Designing a minibinder against an EthD domain-containing protein

The starting design was an 87-residue minibinder that sat with one strand along the edge of the target's sheet and a helix across its face. The target was an EthD domain-containing protein from an Actinomycetes bacterium, possibly just one domain of it.

Here is the target: MICFLSARRLKPGAFDDFRRAWEPERWPPEAIRAYHLSSPDDENLVVSFGLYEGGLADRERIRDGHGDDAGRLNRIADHVEETLLEGVFEVVEEVEPAGA

And here is the starting binder: SERATAYLSDGRRVDLEIRREGDDLFAVARADDIEIRFRFRREPDGSSTLSATVVRPKGSPRDPDLIEALLVVGAAAVAIAVARARQ

Structure prediction before any mutation:
């Protein structure tokens, strides 16, 4: 399972426009769920989190499975003041003895 | 370290802990007997890495919906902490 994560500071009042620009043309079959989170203490800070079946080797194919990704990123940029974090991560599972 | 509480859409409570150790930021999201450990690391070349490790007790049933919720909440907590550190 992999996660696409971004944290963006939006231009003031831009959340609705950002949310519309962010919506992809389609979702690839690997898509499990996506989230947008905002902070009550900083309404312009948005965290976008997407979960997908697959491994890191699948990340480019999965990204391309959303349609015109370059056009989508250009539309998103109109509403963003700063990108604070962006990456793709593999979720690792470990089974450990119960802690102390 | 900082502590926070988040609530899931089903009302379940998630406990969060965030701490800084040097150039690394660590977060833990816990609910029931499951925790997810997050490591944000600023690399020397200016790039950043984030990892997540799901930790559950031996014999505990795997709860995929809870794991997903903890991943979302914990990743959000890390991202917010990074944003606040940059001002």
């Amino acid at each position: 399972m992999i996660c696409f994560l971004s944290a963006r500071r939006l231009k003031p009042g831009a959340f609705d426009d950002f949310r519309r620009a962010w919506e992809p043309e389609r979702w690839p079959p690997e898509a499990i769920r996506a989230y947008h989170l905002s902070s009550p203490d900083d309404e312009n800070l948005v965290v976008s989190f997407g979960l997908y079946e697959g491994g890191l080797a699948d990340r480019e194919r999965i990204r391309d499975g959303h349609g015109d990704d370059a056009g989508r990123l250009n539309r998103i940029a109109d509403h963003v003041e700063e990108t604070l974090l962006e990456g793709v991560f593999e979720v690792v599972e470990e089974v450990e003895p119960a802690g102390a | 370290s900082e502590r926070a509480t988040a609530y899931l859409s089903d009302g379940r409570r998630v406990d969060l802990e965030i701490r800084r150790e040097g150039d690394d930021l660590f977060a833990v999201a816990r609910a029931d007997d499951i925790e997810i450990r997050f490591r944000f690391r600023r690399e020397p070349d200016g790039s950043s890495t984030l990892s997540a490790t799901v930790v559950r007790p031996k014999g505990s049933p795997r709860d995929p919906d809870l794991i997903e919720a903890l991943l979302v909440v914990g990743a959000a907590a890390v991202a917010i902490a990074v944003a606040r550190a940059r001002q």

Along the edge, binder A52, V54, R56 and K58 made backbone hydrogen bonds to target V92, E94 and E96. On the face, the binder's helix covered a largely hydrophobic patch that included target L5, L37, L45, V47 and F49, with salt bridges around the rim. All the structures and outcomes here were computed, and none was confirmed by experiment.

1. The first mutant, R37I, performed on a par with the starting design in silico. Binder R37, on the strand preceding the edge strand, had formed a salt bridge with target E96, and isoleucine found no lasting partner. That charge pair therefore seemed dispensable. The starting design remained the running best.

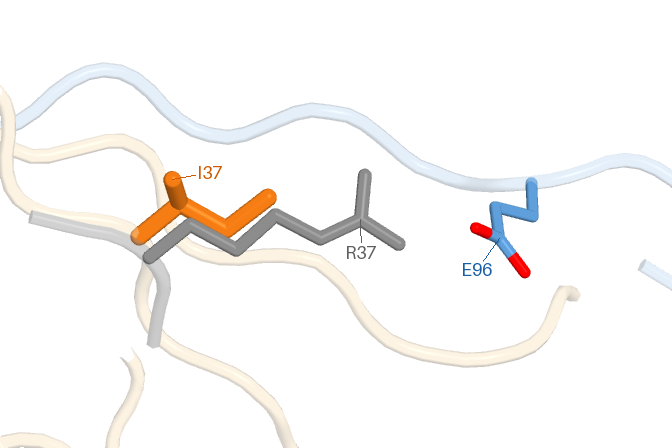
Binder change R37I beside target E96, with the old side chain in gray, the new one in orange and the target in blue. Each close-up shows one of several predicted models, with close polar atoms joined by dashes; the discussion ignores those that don't recur across predictions.

2. L71F underperformed the running best in silico and was dropped. From the helix, binder L71 had rested against target F49 and V91; with phenylalanine, the binder could not be placed reliably. Both side chains are hydrophobic, so the likely difficulty was fitting a larger, rigid ring into that space.

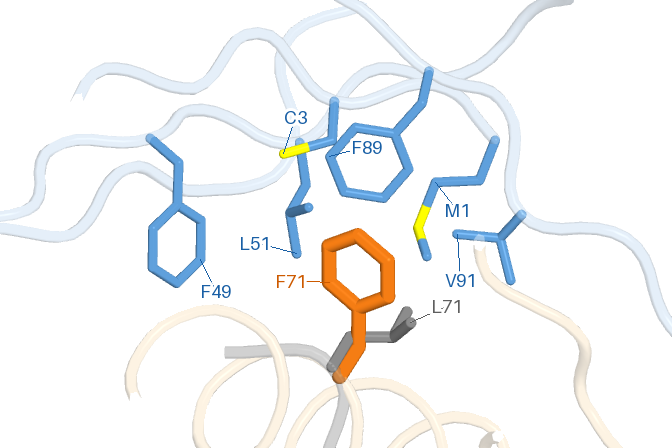
Binder change L71F among target F49, L51, F89 and V91.

3. Next came G59D+R62L+V72I+I80V, which also underperformed in silico. In the binder's loop, G59 had made no stable contact and R62 had paired with target E93. On its helix, V72 had touched target Y35, L37 and F49, and I80 had touched target L45. The mutant's placement was uncertain. Losing the charge or reshaping the helix surface could have hurt, but no single change could be blamed.

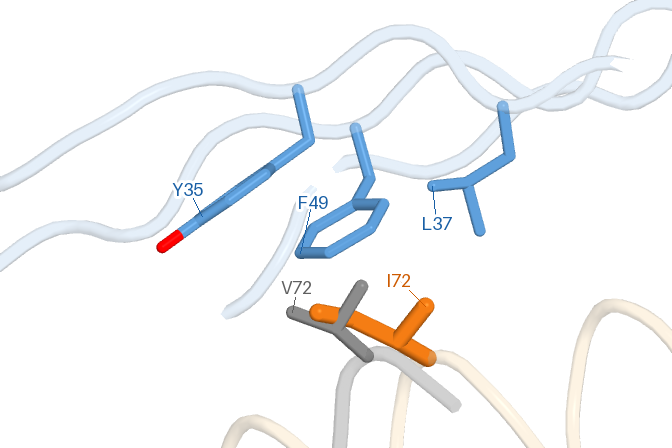
Binder change V72I with target Y35, L37 and F49.

4. With A52I, the design roughly matched the running best in silico, and the change was not kept. Binder A52 had bonded to target V92 through its backbone, which isoleucine could in principle also do. However, the mutant had no dependable predicted arrangement, so this was weak evidence that the extra bulk fitted.

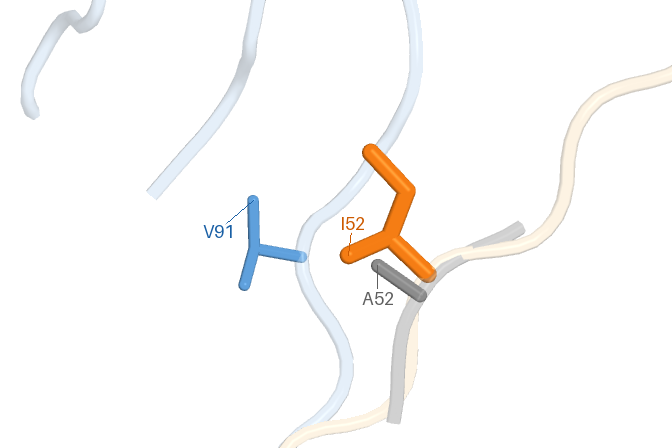
Binder change A52I next to target V91.

5. A79L underperformed in silico. Binder A79 had faced target V47 from the helix, and with leucine the prediction no longer settled on a clear complex. An alanine at an interface can mark a place where two backbones come close, and a longer side chain may have pushed the helix away.

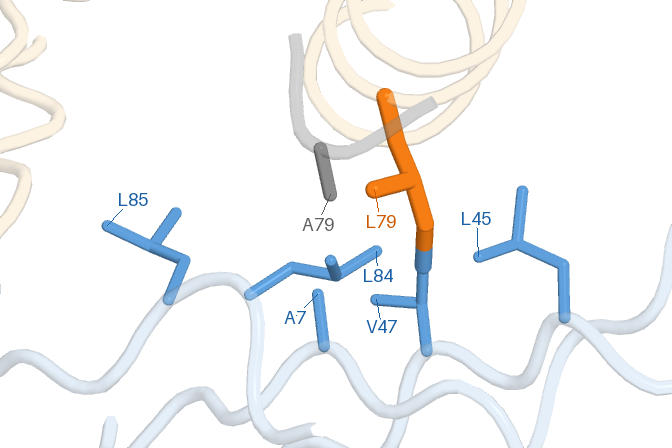
Binder change A79L among target A7, L45, V47, L84 and L85.

6. The combination T49Y+A52V+T53W+K58R underperformed the running best in silico. Binder T49 had had no regular partner, A52 had bonded to target V92, and T53 had lain against target E94. Binder K58 had touched target V95 and bonded to the backbone of E96. The added bulk may have disturbed the strand pairing, although the uncertain structure could not show where.

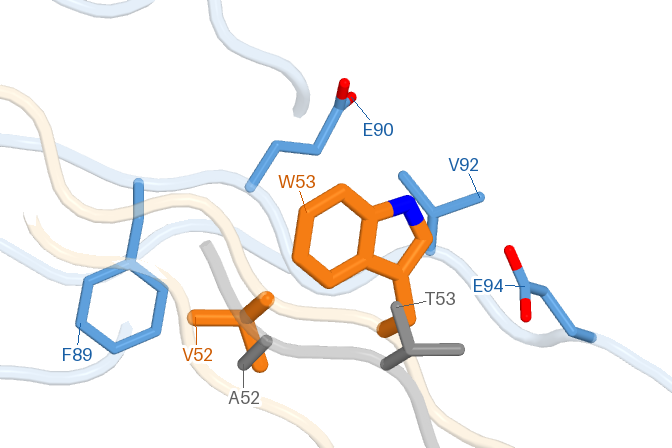
Binder changes A52V+T53W with target F89, E90, V92 and E94.

7. R62H, on its own, underperformed in silico too. Binder R62 had reached from the loop to form a salt bridge with target E93, and the mutant's position was poorly defined. Histidine is shorter and mostly uncharged. The result suggested that a long, positive side chain suited this spot, consistent with the earlier mutant containing R62L.

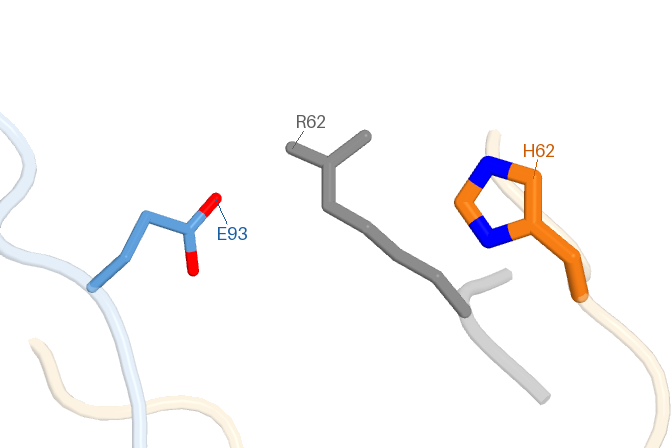
Binder change R62H beside target E93.

8. A75I outperformed the starting design in silico by a wide margin and became the running best. Binder A75 had touched target L5 and F49. Isoleucine kept both and reached target F89, while binder R62 gained packing against target E93. The larger hydrophobic side chain probably filled space that alanine had left empty. Just one helical turn from position 79, enlarging an alanine had the opposite effect.

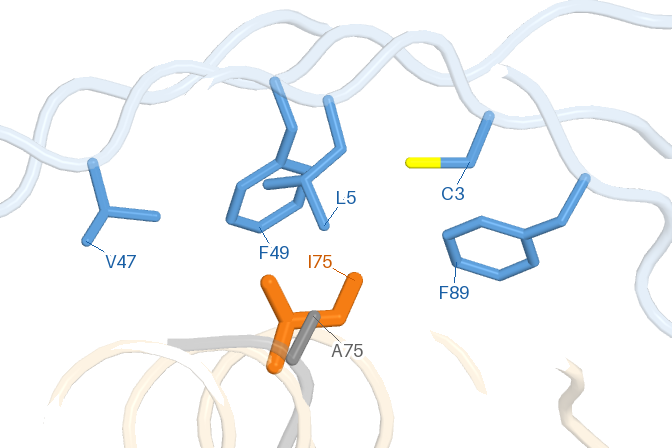
Binder change A75I among target C3, L5, V47, F49 and F89.

9. Built on that design, V55P+R56A+K58P+R86M underperformed it heavily in silico. Binder V55 had lain against target E96, R56 had made backbone bonds to target E94 and E96, and K58 had bonded to E96 while touching target V95 and P97. Binder R86 had paired with target E82 and touched L84. No reliable complex emerged. Proline lacks a backbone amide hydrogen and fits strands poorly, so broken pairing was plausible, but the lost arginines could also have mattered.

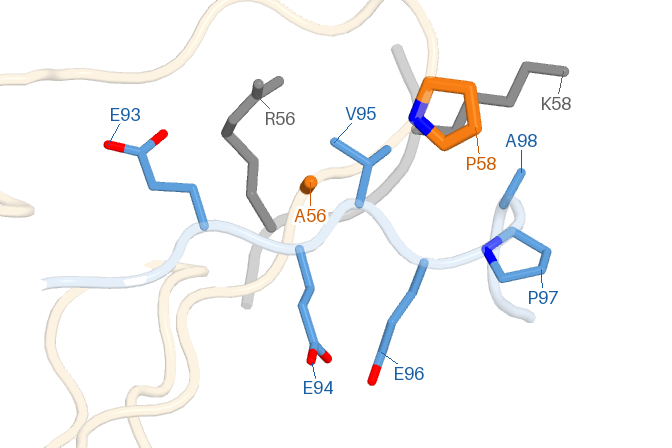
Binder changes R56A+K58P, laid onto the earlier design's pose, along target E93 to A98.

10. L50F left performance in silico about where it was, and the running best stood. On the edge strand, binder L50 had touched target F89, and phenylalanine extended that contact to target L5 and L85. The ring evidently fitted this hydrophobic patch, but touching more of the target brought no clear gain by itself.

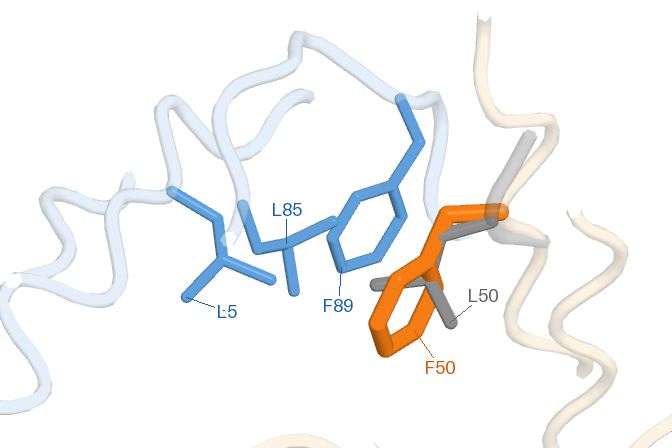
Binder change L50F with target L5, L85 and F89.

11. L50F+D65E+E68Y+G74A outperformed the running best in silico, and all four changes were carried forward. Binder F50 lay against target L5, L85, E86, G87 and F89. Binder E68 had formed a salt bridge with target R33 and a hydrogen bond with Y35; tyrosine gave these up and rested against target M1, I32, R33 and L51. Binder E65 now paired with R33, whereas the shorter aspartate had had no steady partner. Position 74 made no lasting contact either way, though alanine generally favors a helix more than glycine does. Elsewhere, binder F38, A52 and V82 picked up target F89, V91 and L85, respectively, while binder R37 lost target E96 and I75 lost target F89. Moving the salt bridge may have freed position 68 to cover more surface, but only L50F had been tried alone, and the credit could not be divided.

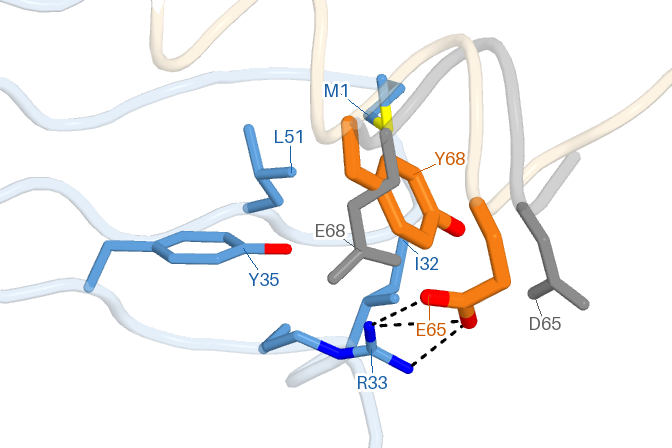
Binder changes D65E+E68Y with target M1, I32, R33, Y35 and L51.

12. K58D came out level with the new running best in silico and was not retained. Like lysine, aspartate in this binder loop touched target V95 and made a backbone hydrogen bond to target E96. Since reversing the charge made so little difference, the position seemed to contribute mainly through its backbone.

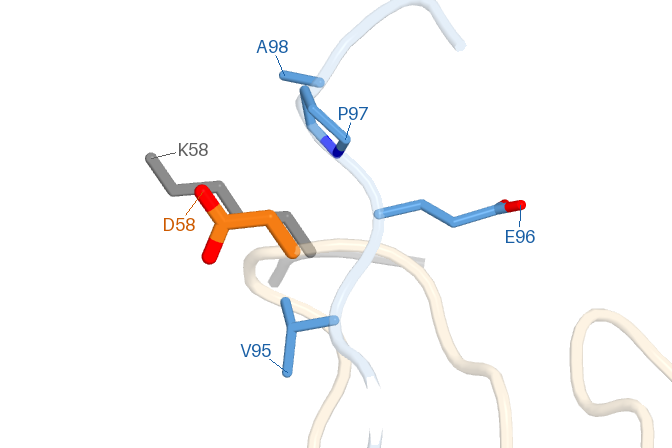
Binder change K58D beside target V95, E96, P97 and A98.

13. S48H+T53L+K58M+A79Q underperformed by a large margin in silico. Binder S48 had only grazed target L85 and E86, T53 had met target E94, K58 had met target V95 and E96, and A79 had faced target V47. The mutant could not be positioned with confidence. A long, polar glutamine at 79 was a reasonable suspect, given the result with leucine, but its effect was not isolated.

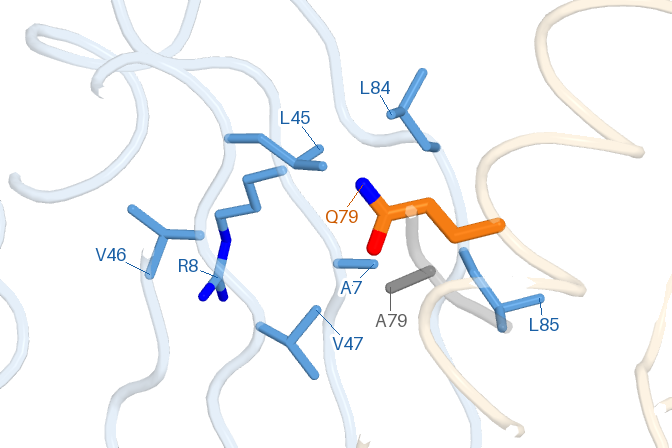
Binder change A79Q among target A7, L45, V47, L84 and L85.

14. F40Y made no appreciable difference in silico and was left behind. Binder F40, in the same strand as R37, had leaned on target L85, and tyrosine did the same. The added hydroxyl appeared to be tolerated without finding a partner on the target.

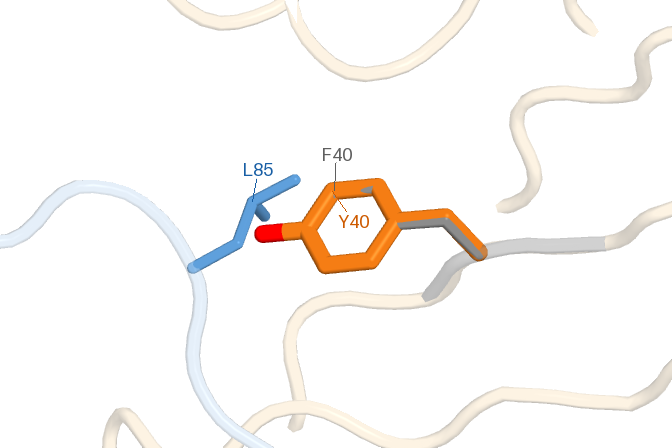
Binder change F40Y next to target L85.

15. With L71V, the design greatly underperformed the running best in silico. Binder L71 had by now been sitting against target L51 and V91, and valine left the complex ill defined. Valine is shorter and less comfortable in a helix. Since the larger phenylalanine had also lost ground, the site seemed to need something close to leucine's size and shape.

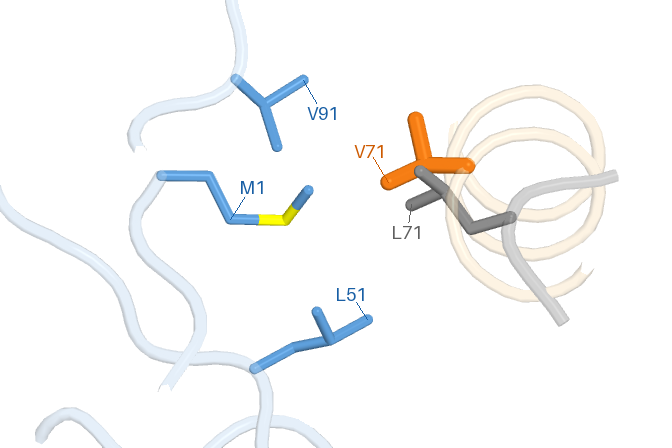
Binder change L71V with target M1, L51 and V91.

16. Q87V ran about even with the running best in silico and was not adopted. The glutamine at the binder's very end had touched target E43, whereas valine made no persistent contact. Chain ends are often mobile, and this contact probably contributed little.

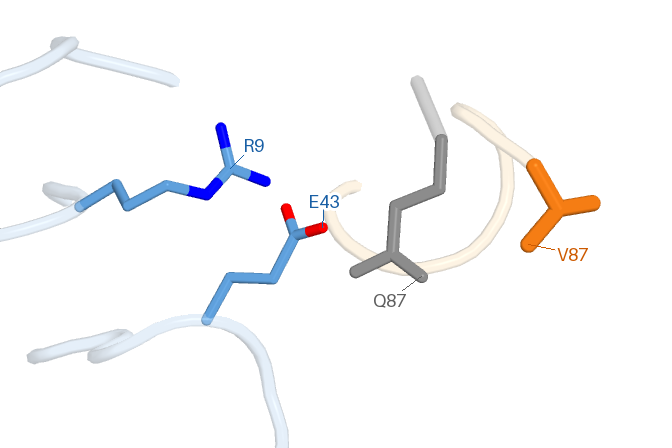
Binder change Q87V near target R9 and E43.

17. F40Q outperformed the running best in silico and took its place. Binder Q40 lay against target L85, just as phenylalanine and tyrosine had, so the contacts did not explain the gain. A flexible, polar side chain might have suited a partly exposed site better than either ring, but that remained a guess.

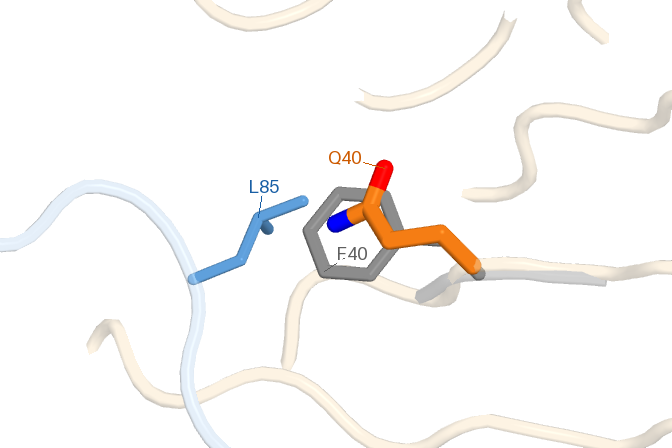
Binder change F40Q next to target L85.

18. F50N sharply underperformed that design in silico. Binder F50 had spread over target L5, L85, E86, G87 and F89, and with asparagine there was no trustworthy placement. Leucine and phenylalanine had served about equally here, so the likely requirement was a sizeable hydrophobic side chain, which a small polar amide could not replace.

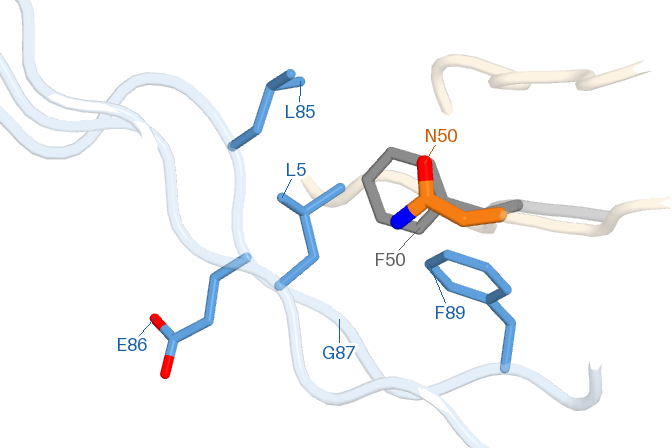
Binder change F50N, laid onto the earlier design's pose, with target L5, L85, E86, G87 and F89.

19. E65L underperformed the running best severely in silico. Binder E65 had formed the salt bridge with target R33, which leucine could not make, and the mutant's arrangement was uncertain. Earlier designs had managed without a contact from position 65, but they had carried E68. Together, these results suggested that target R33 needed an acidic partner from one position or the other.

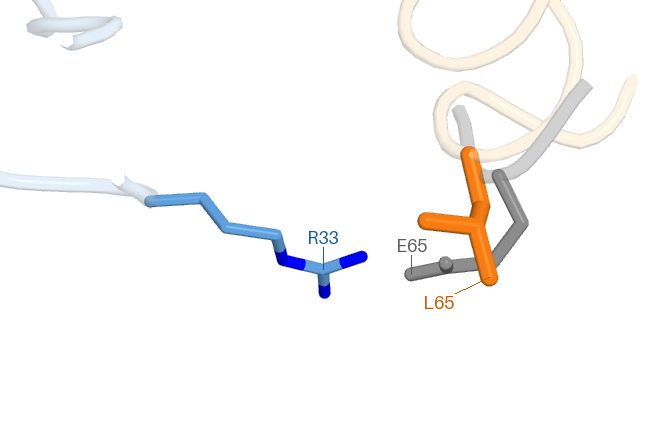
Binder change E65L, laid onto the earlier design's pose, beside target R33.

The best design overall was mutant 17, which carried F40Q+L50F+D65E+E68Y+G74A+A75I. It far outperformed the starting design in silico, and its interface was predicted with confidence.

Here is its sequence: SERATAYLSDGRRVDLEIRREGDDLFAVARADDIEIRFRQRREPDGSSTFSATVVRPKGSPRDPELIYALLVVAIAAVAIAVARARQ

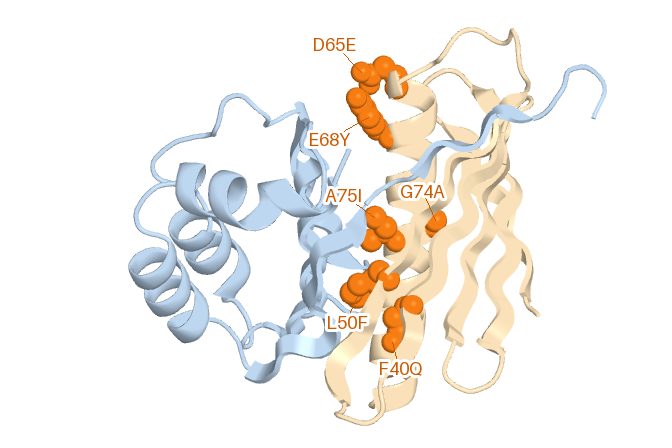
The whole final complex, with the target in pale blue, the binder in pale orange and the side chains that differ from the start as orange spheres.

So what did this target want from a binder? On the face of its sheet, the predictions favored hydrophobic side chains sized to each site. The clearest gain came from isoleucine at binder position 75, over target L5 and F49. They also favored leucine at 71 against target L51 and V91, a small alanine at 79 opposite target V47, and phenylalanine or leucine at 50 beside target F89. At binder position 40, glutamine was preferred to either aromatic ring tried.

Around that core, the predictions favored keeping the backbone pairing from binder positions 52 to 58 with target V92 to E96. They also favored an arginine at 62 for target E93 and an acid for target R33, supplied in the end by binder E65 with Y68 alongside. The binder's side chains at 37, 58 and 87 appeared to matter less.

The things to avoid, by these predictions, were a ring or a shorter branch at binder position 71, extra bulk at 79, a small polar residue at 50, and removal of the charges facing target R33 and E93. Prolines or several bulky changes along the paired edge also looked risky, although that evidence came only from combined changes.